# Side-chain edits in a minibinder against a MerR family regulator

A lone tyrosine, the only one in the target sequence, marks the binding site on this MerR family transcriptional regulator from Pseudomonadota. It shares a helix with a run of aliphatic side chains, and the site also includes glutamates, a short loop and the start of the chain.

Target sequence: MITIEDCIGLSGLTREEIDAIAEHEHLPEIVAAELGNYLDATRDGRREIRRMIEDDIAAARAHGQRERVAVLTLTLCHFLKEHGGGEHAATHHGKTRDARP

Starting design, a helical minibinder of 92 residues: MKKEIKITMQILEMLSGPGVLNYPPFKEDKEFKKISDEILKVVKKIYKKPQKKELKKIIKKVEFKIKTTKNRQVRHGYKAIFYNLPKLLKLL

The predicted pose of the binder on its target:
Amino acid sequence: MITIEDCIGLSGLTREEIDAIAEHEHLPEIVAAELGNYLDATRDGRREIRRMIEDDIAAARAHGQRERVAVLTLTLCHFLKEHGGGEHAATHHGKTRDARP
Amino acid sequence: MKKEIKITMQILEMLSGPGVLNYPPFKEDKEFKKISDEILKVVKKIYKKPQKKELKKIIKKVEFKIKTTKNRQVRHGYKAIFYNLPKLLKLL
């Protein structure tokens, strides 16, 4: 039996990043995890994930959800560091961690 | 072997898992249900005989639906389904 934790563990995204996608798109968690995997494979897809997290932050802020804003802000920072913070790294080789085992 | 099993189980969970089975955007879209049923039939047969040609046909259908589906959640469902299908094809 494969679990949601197994699906998250097979993705390149954290639980928090997947949760942000699920929140933005109103998707079941496993759908969001696999969608995230699909999107994370391309620059356009990673840009879309960034926008989803940014939109989630704006919505949480508008609803006065201060704790959620803090969690989502850290989520965005982590996503940009690992997946989207490297226009320089993304254009050279930082997009892929070399996939070295 | 083990990777084939894990990928197959991810596809099955994505299409028929408890969190997905009654998700209204998927349940209410007749074409999504039809394509999902086709995928399930192919995936369940993979261990008995090669399904490479049928899997390629399904992948093309899903690619088309990614480009043409208007409902955002259903389109995202096709994207989520697509992630594992080429991986499975490579293992055949």

All structures and binding effects were computed from models of the complex, and none was measured.

In the starting model, binder helix 6 lay along the target from Glu25 to Tyr38. Binder helix 1 reached target Ile2, Leu10, Ile30, Val31 and Glu34, while binder Tyr23 met the target loop from His26 to Pro28. Each step made one edit to the template, meaning the best design so far, and was judged against it.

## 1. Lys79 to Gln

Changing Lys79 to Gln in binder helix 6 had a negative predicted effect. Glutamine rested against target Leu35 and Tyr38 as lysine had, although binder His76 lost contact with target Leu27. Removing a positive charge beside an acidic surface may have contributed, but the contacts at position 79 did not explain the result. Lysine was retained.

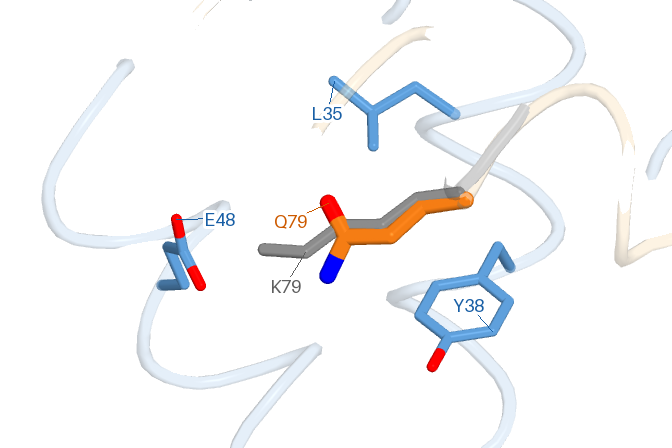
Lys79 to Gln near target Leu35, Tyr38 and Glu48, with the old side chain in gray, the new one in orange and target residues in blue. Each close-up shows one of several predicted models, with close polar atoms joined by dashes; only those that persist from model to model count as bonds in the text.

## 2. Ala80 to Lys

The edit of Ala80 to Lys, also in helix 6, was strongly disfavored by the calculation. The alanine methyl group had sat against target Glu34 and Leu35, whereas the variant could not be placed reliably on the target. A long, charged side chain probably had too little room where the two helices met. Alanine stayed.

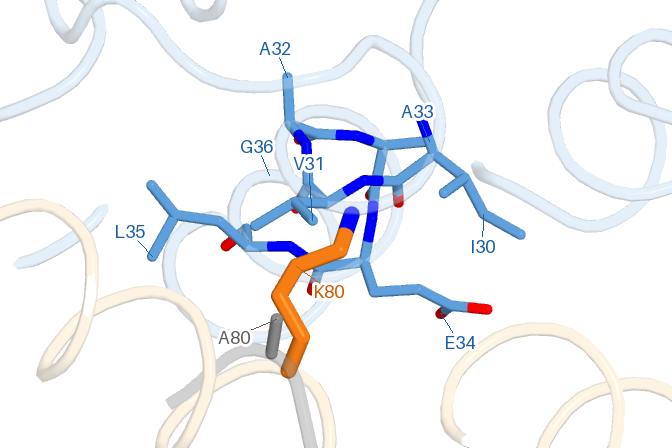
Ala80 to Lys, with the variant laid onto the template's pose beside target residues Ile30 to Gly36.

## 3. Gln73 to Ala

With Gln73 changed to Ala in helix 6, the design was expected to be a weaker binder and was set aside. Glutamine had formed a hydrogen bond to the backbone of target Glu25 and leaned on Leu27. Alanine, whose side chain cannot form that bond, only grazed Leu27, and binder His76 also lost touch with this leucine.

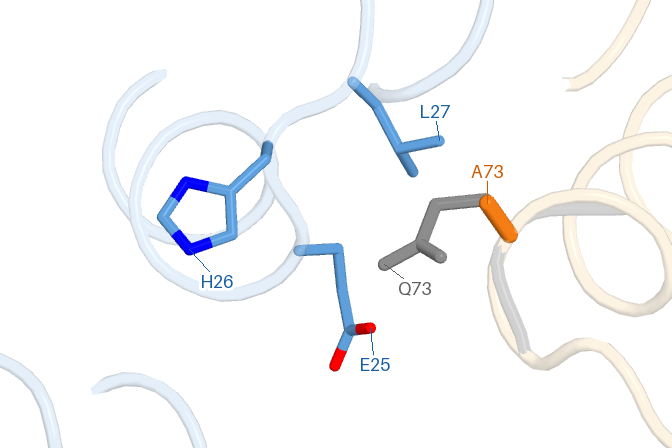
Gln73 to Ala beside target Glu25, His26 and Leu27.

## 4. Lys3 to Pro

The predicted effect of Lys3 to Pro, at the start of binder helix 1, was positive. Neither residue made a lasting contact with the target, so the interface offered no explanation. Proline is often tolerated in the first turn of a helix and may have steadied this end of the binder. The variant became the template.

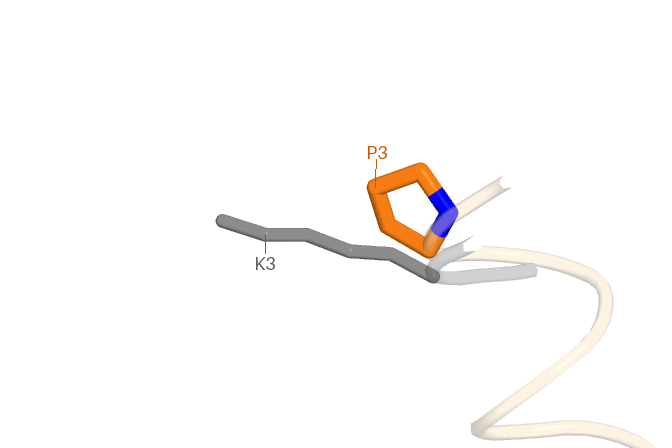
Lys3 to Pro, with no target residue close enough to be drawn.

## 5. Ala80 to Phe

Changing Ala80 to Phe had a large negative predicted effect, and the edit was dropped. In place of alanine's fit against target Glu34 and Leu35, the modelling found no dependable arrangement of the complex. Since a hydrophobic ring fared poorly just as lysine had, size seemed a likelier cause than charge.

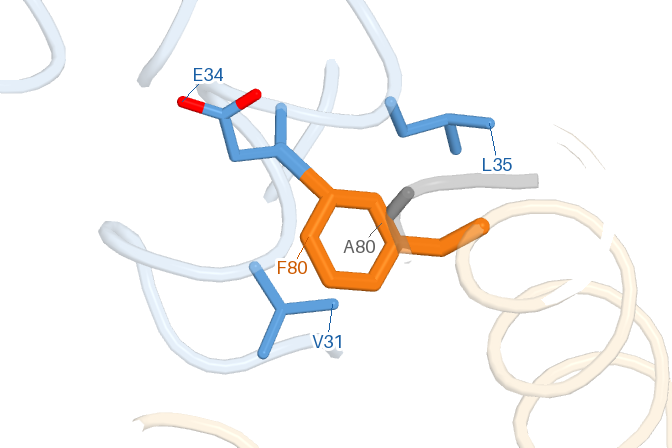
Ala80 to Phe beside target Val31, Glu34 and Leu35.

## 6. Lys33 to Ile

The calculation disfavored Lys33 to Ile in binder helix 4. Neither side chain engaged the target consistently. Elsewhere, binder Met14 gained contact with target Glu34, binder Phe26 reached target Leu27, and binder Arg72 formed a salt bridge with target Glu48. These gains did not account for the decline, and lysine was kept.

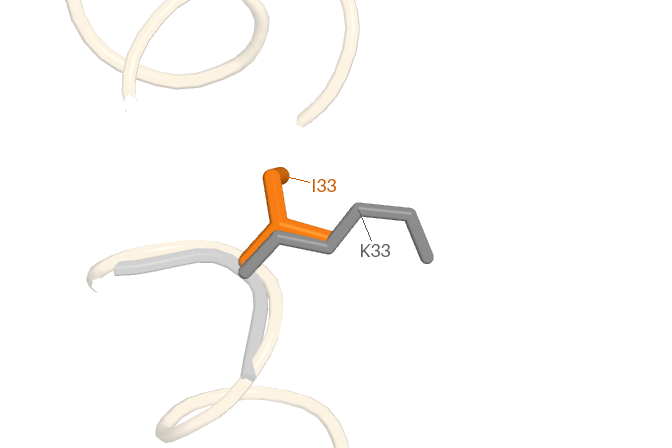
Lys33 to Ile, with no target residue near enough to appear.

## 7. Phe26 to Ile

The edit of Phe26 to Ile in binder helix 3 was expected to give a much weaker binder. The ring had rested on target Val31, and without it the binder's placement became uncertain. Isoleucine is also hydrophobic, but its shorter, branched shape may have been unable to fill the same space. Phenylalanine remained.

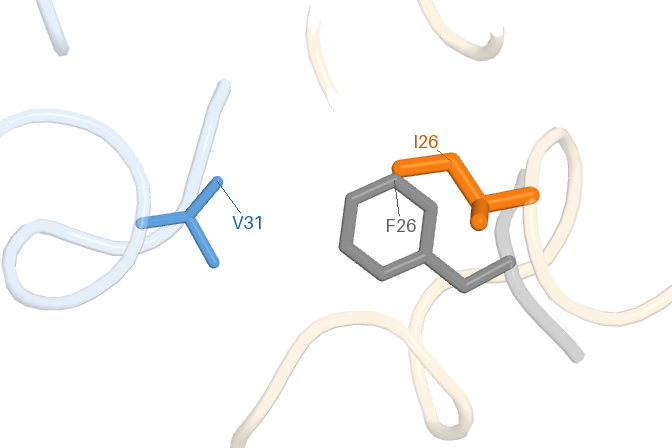
Phe26 to Ile beside target Val31.

## 8. Tyr23 to Ala

Trimming Tyr23 to Ala in a binder loop was strongly disfavored by the calculation. Tyrosine had made a hydrogen bond to the backbone of target His26 and lain against Leu27 and Pro28, while alanine held no stable contact. Helix 1 contacts also changed, with binder Glu13 leaving target Ile30 for Met1 and the Ile2 backbone. This template appeared to rely on the tyrosine to hold the target loop, and it was retained.

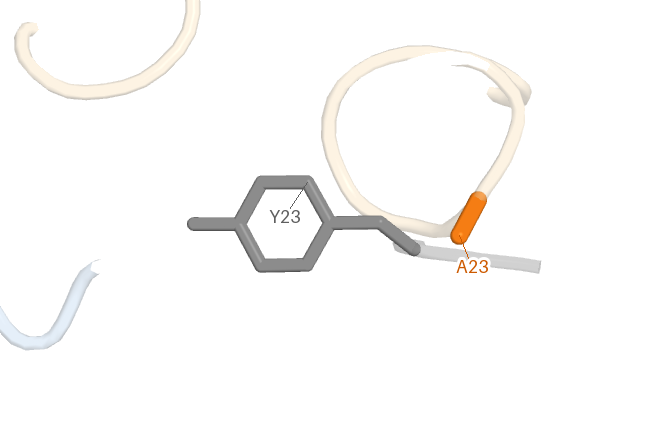
Tyr23 to Ala, with the old binder laid onto the new pose and no target residue close enough to be drawn.

## 9. His76 to Asn

For His76 to Asn in helix 6, the predicted effect was negative. Histidine had hydrogen-bonded to target Glu25 while pressing against Glu25, Leu27 and Leu35. The smaller asparagine kept the hydrogen bond but packed only against Leu35. This suggested that the bond could not make up for lost packing, and the template was unchanged.

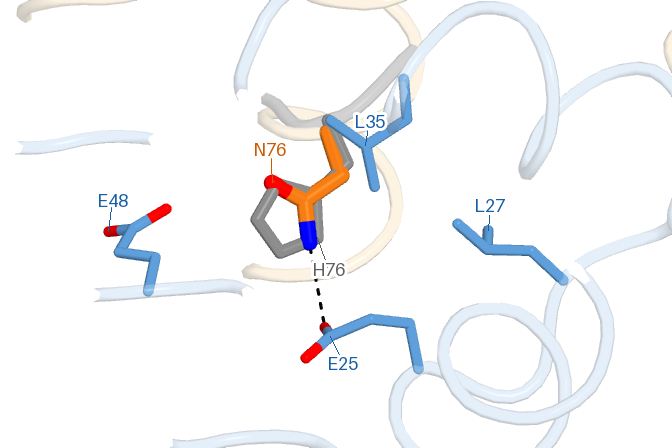
His76 to Asn among target Glu25, Leu27, Leu35 and Glu48.

## 10. Gln73 to Tyr

The variant with Gln73 changed to Tyr was expected to be a far weaker binder and was discarded. Glutamine's hydrogen bond to the target Glu25 backbone and its contact with Leu27 gave way to glancing contact with Glu25 and His26. Binder Gln10 also left target Leu10. The rigid ring probably could not put a donor where the flexible glutamine had.

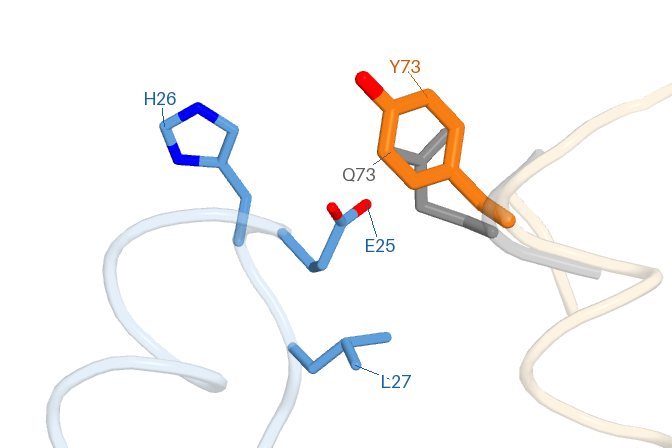
Gln73 to Tyr beside target Glu25, His26 and Leu27.

## 11. Lys79 to Gln

Lys79 to Gln, now made on the template carrying Pro3, was again disfavored by the calculation. Contact with target Leu35 and Tyr38 persisted, but binder Gln10 parted from target Leu10 and binder Gln73 from target Leu27. As in step 1, the visible losses lay away from the edit, leaving the cause uncertain. Lysine stayed.

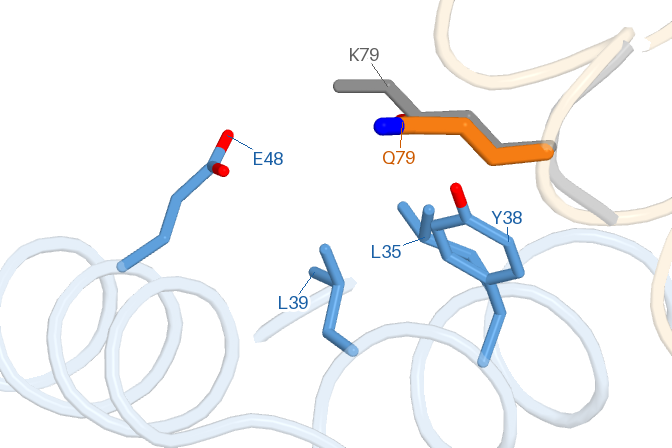
Lys79 to Gln near target Leu35, Tyr38, Leu39 and Glu48.

## 12. Arg72 to Glu

Changing Arg72 to Glu in helix 6 had a strongly negative predicted effect. Arginine had formed a salt bridge with target Glu25, whereas glutamate put a negative charge close to both Glu25 and Glu48. Other contacts were gained and lost across the interface, but replacing attraction with repulsion was the likeliest cause. Arginine was kept.

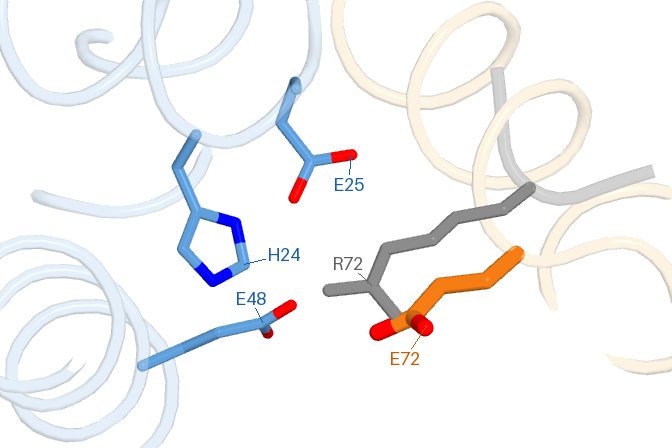
Arg72 to Glu near target His24, Glu25 and Glu48.

## 13. Phe26 to Tyr

The predicted effect of Phe26 to Tyr was neutral. Tyrosine preserved the contact with target Val31, while binder Met14 gained target Glu34 and binder Glu13 lost target Ile30. Together with the isoleucine result, this suggested that the position needed an aromatic ring and could tolerate a hydroxyl. The template kept phenylalanine.

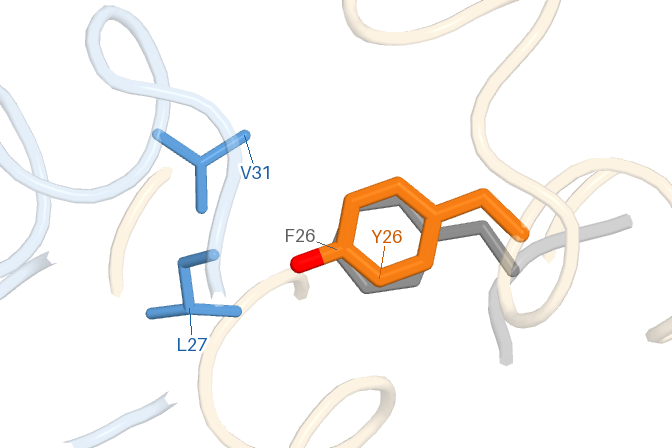
Phe26 to Tyr beside target Leu27 and Val31.

## 14. His76 to Met

His76 to Met was strongly favored by the calculation, and the variant became the template. Methionine gave up the hydrogen bond to target Glu25 but kept the packing against Glu25, Leu27 and Leu35. Its flexible, nonpolar chain probably suited the leucines better than either histidine or asparagine did.

Helix 1 also settled differently, which may have contributed. Binder Gln10 left target Leu10 to lie against Ile2 and hydrogen-bond to its backbone, and binder Ile11 reached target Cys7. Binder Met9 and Glu13 lost their respective contacts with target Ile2 and Ile30.

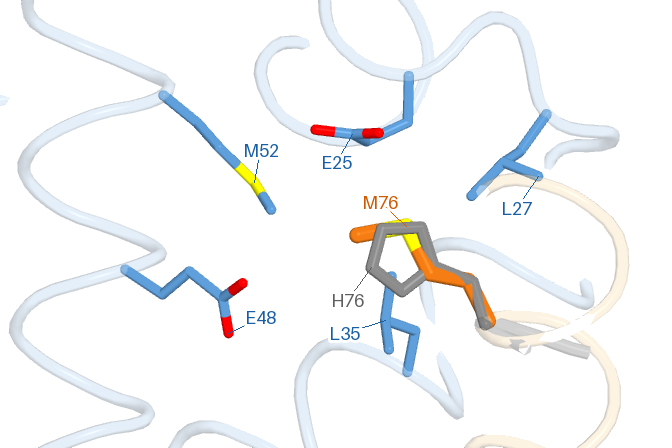
His76 to Met among target Glu25, Leu27, Leu35, Glu48 and Met52.

## 15. Tyr23 to Ala

On the Met76 template, Tyr23 to Ala left predicted binding about the same and was not adopted. Here tyrosine had covered target His26, Leu27 and Pro28 without its earlier hydrogen bond. Alanine only brushed Pro28, and binder Met14 gained contact with target Ile4. The contrast with step 8 suggested that the interface depended less on this tyrosine once Met76 was present.

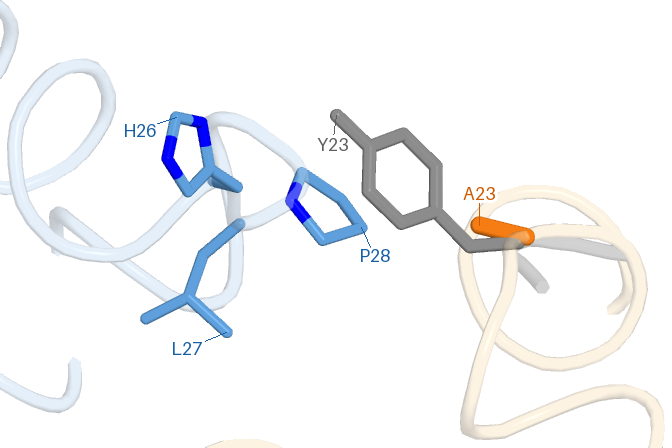
Tyr23 to Ala beside target His26, Leu27 and Pro28.

## 16. Gln73 to Tyr

Repeating Gln73 to Tyr with Met76 in place had a large negative predicted effect. Glutamine had hydrogen-bonded to the backbone of target Glu25 and His26 and touched Leu27, whereas tyrosine merely lay against Glu25 and His26. The binder shifted, and helix 1 traded the contacts gained in step 14 for its earlier ones. Ring packing apparently could not replace the backbone bonds, and glutamine remained.

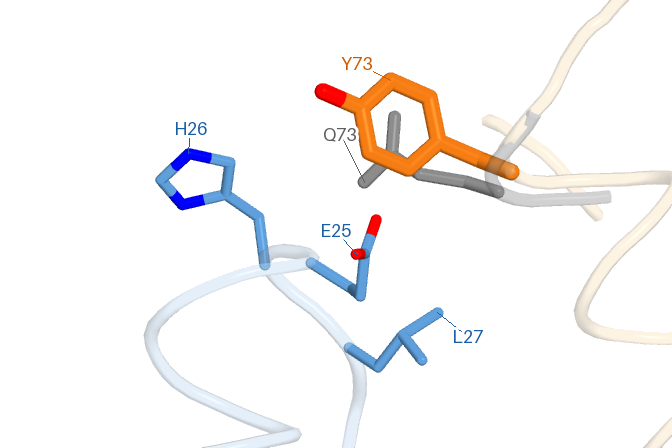
Gln73 to Tyr next to target Glu25, His26 and Leu27.

## 17. Lys79 to Gln

On the Met76 template, Lys79 to Gln was neither favored nor disfavored by the calculation. Both side chains lay against target Leu35 and Tyr38, and binder Arg72 added packing against target Glu25. The earlier penalty thus seemed to depend on the surrounding interface, rather than on a strict need for charge at this position. Lysine was carried forward.

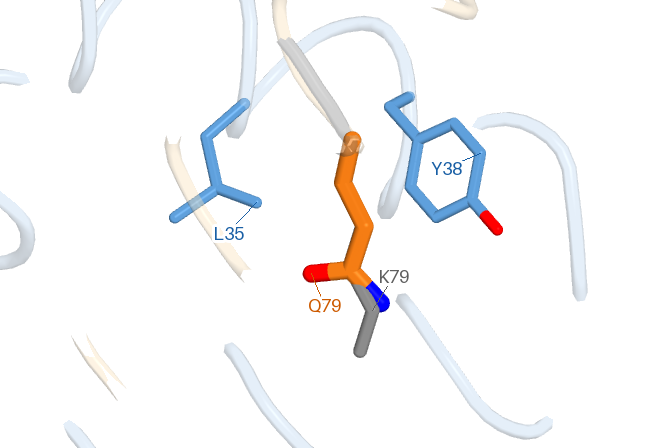
Lys79 to Gln beside target Leu35 and Tyr38.

## 18. Ala80 to Tyr

With Ala80 changed to Tyr, the design was expected to be a much weaker binder and was not kept. Alanine had nestled among target Val31, Glu34 and Leu35, of which tyrosine retained only Leu35. Binder Tyr83 gained hydrogen bonds to target Glu34 and Asn37, but binder Phe26, Lys79 and Phe82 lost target Leu27, Leu35 and Tyr38, respectively. The ring probably wedged the surfaces apart, consistent with the other large residues tried here.

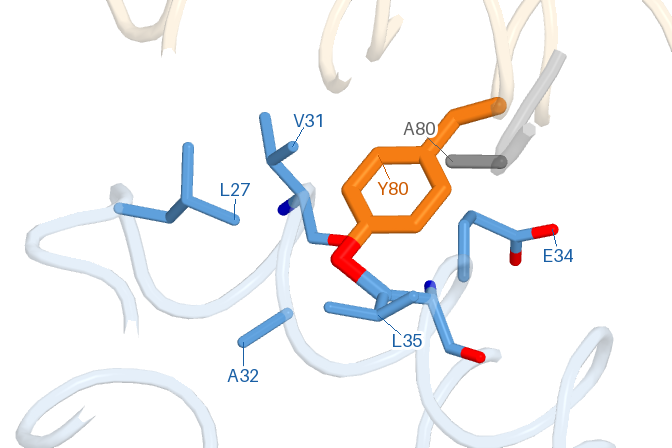
Ala80 to Tyr among target Leu27, Val31, Ala32, Glu34 and Leu35.

## Final design and target preferences

The best design carried Lys3 to Pro and His76 to Met. It was expected to be a much stronger binder than the starting design, and its interface was predicted with confidence.

Final sequence: MKPEIKITMQILEMLSGPGVLNYPPFKEDKEFKKISDEILKVVKKIYKKPQKKELKKIIKKVEFKIKTTKNRQVRMGYKAIFYNLPKLLKLL

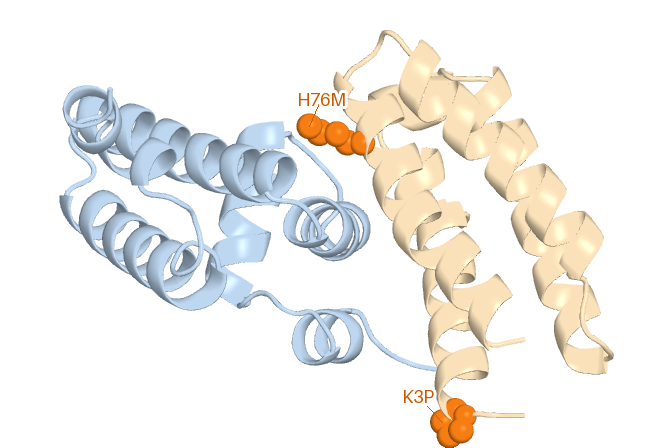
The whole final complex, with the target in pale blue, the binder in pale orange and the edited side chains, Pro3 and Met76, as orange spheres.

The predictions favored a binder that laid helix 6 closely over target Leu27, Val31 and Leu35. Nonpolar methionine was the best residue tried at binder position 76, and small alanine the best at position 80. Beside this patch, they favored a positive Arg72 facing target Glu25 and a flexible Gln73 donating hydrogen bonds to the target backbone. Binder position 26 accepted either phenylalanine or tyrosine, and Pro3 was favored without any steady target contact.

Binder Tyr23 and Lys79 mattered with histidine at position 76, but tolerated alanine and glutamine, respectively, once methionine was there. In the final model, binder Phe82 and Tyr83 met target Tyr38, and binder Asn84 hydrogen-bonded to target Glu34. The largely nonpolar face of helix 1 covered target Ile2, Cys7, Ile30 and Val31. Neither that face nor positions 82 to 84 were edited, so their contributions remained untested.

The predictions argued against bulk at binder position 80, a negative charge at 72, isoleucine in place of the ring at 26, a small polar residue at 76, and side chains at 73 that gave up hydrogen bonding to the target backbone.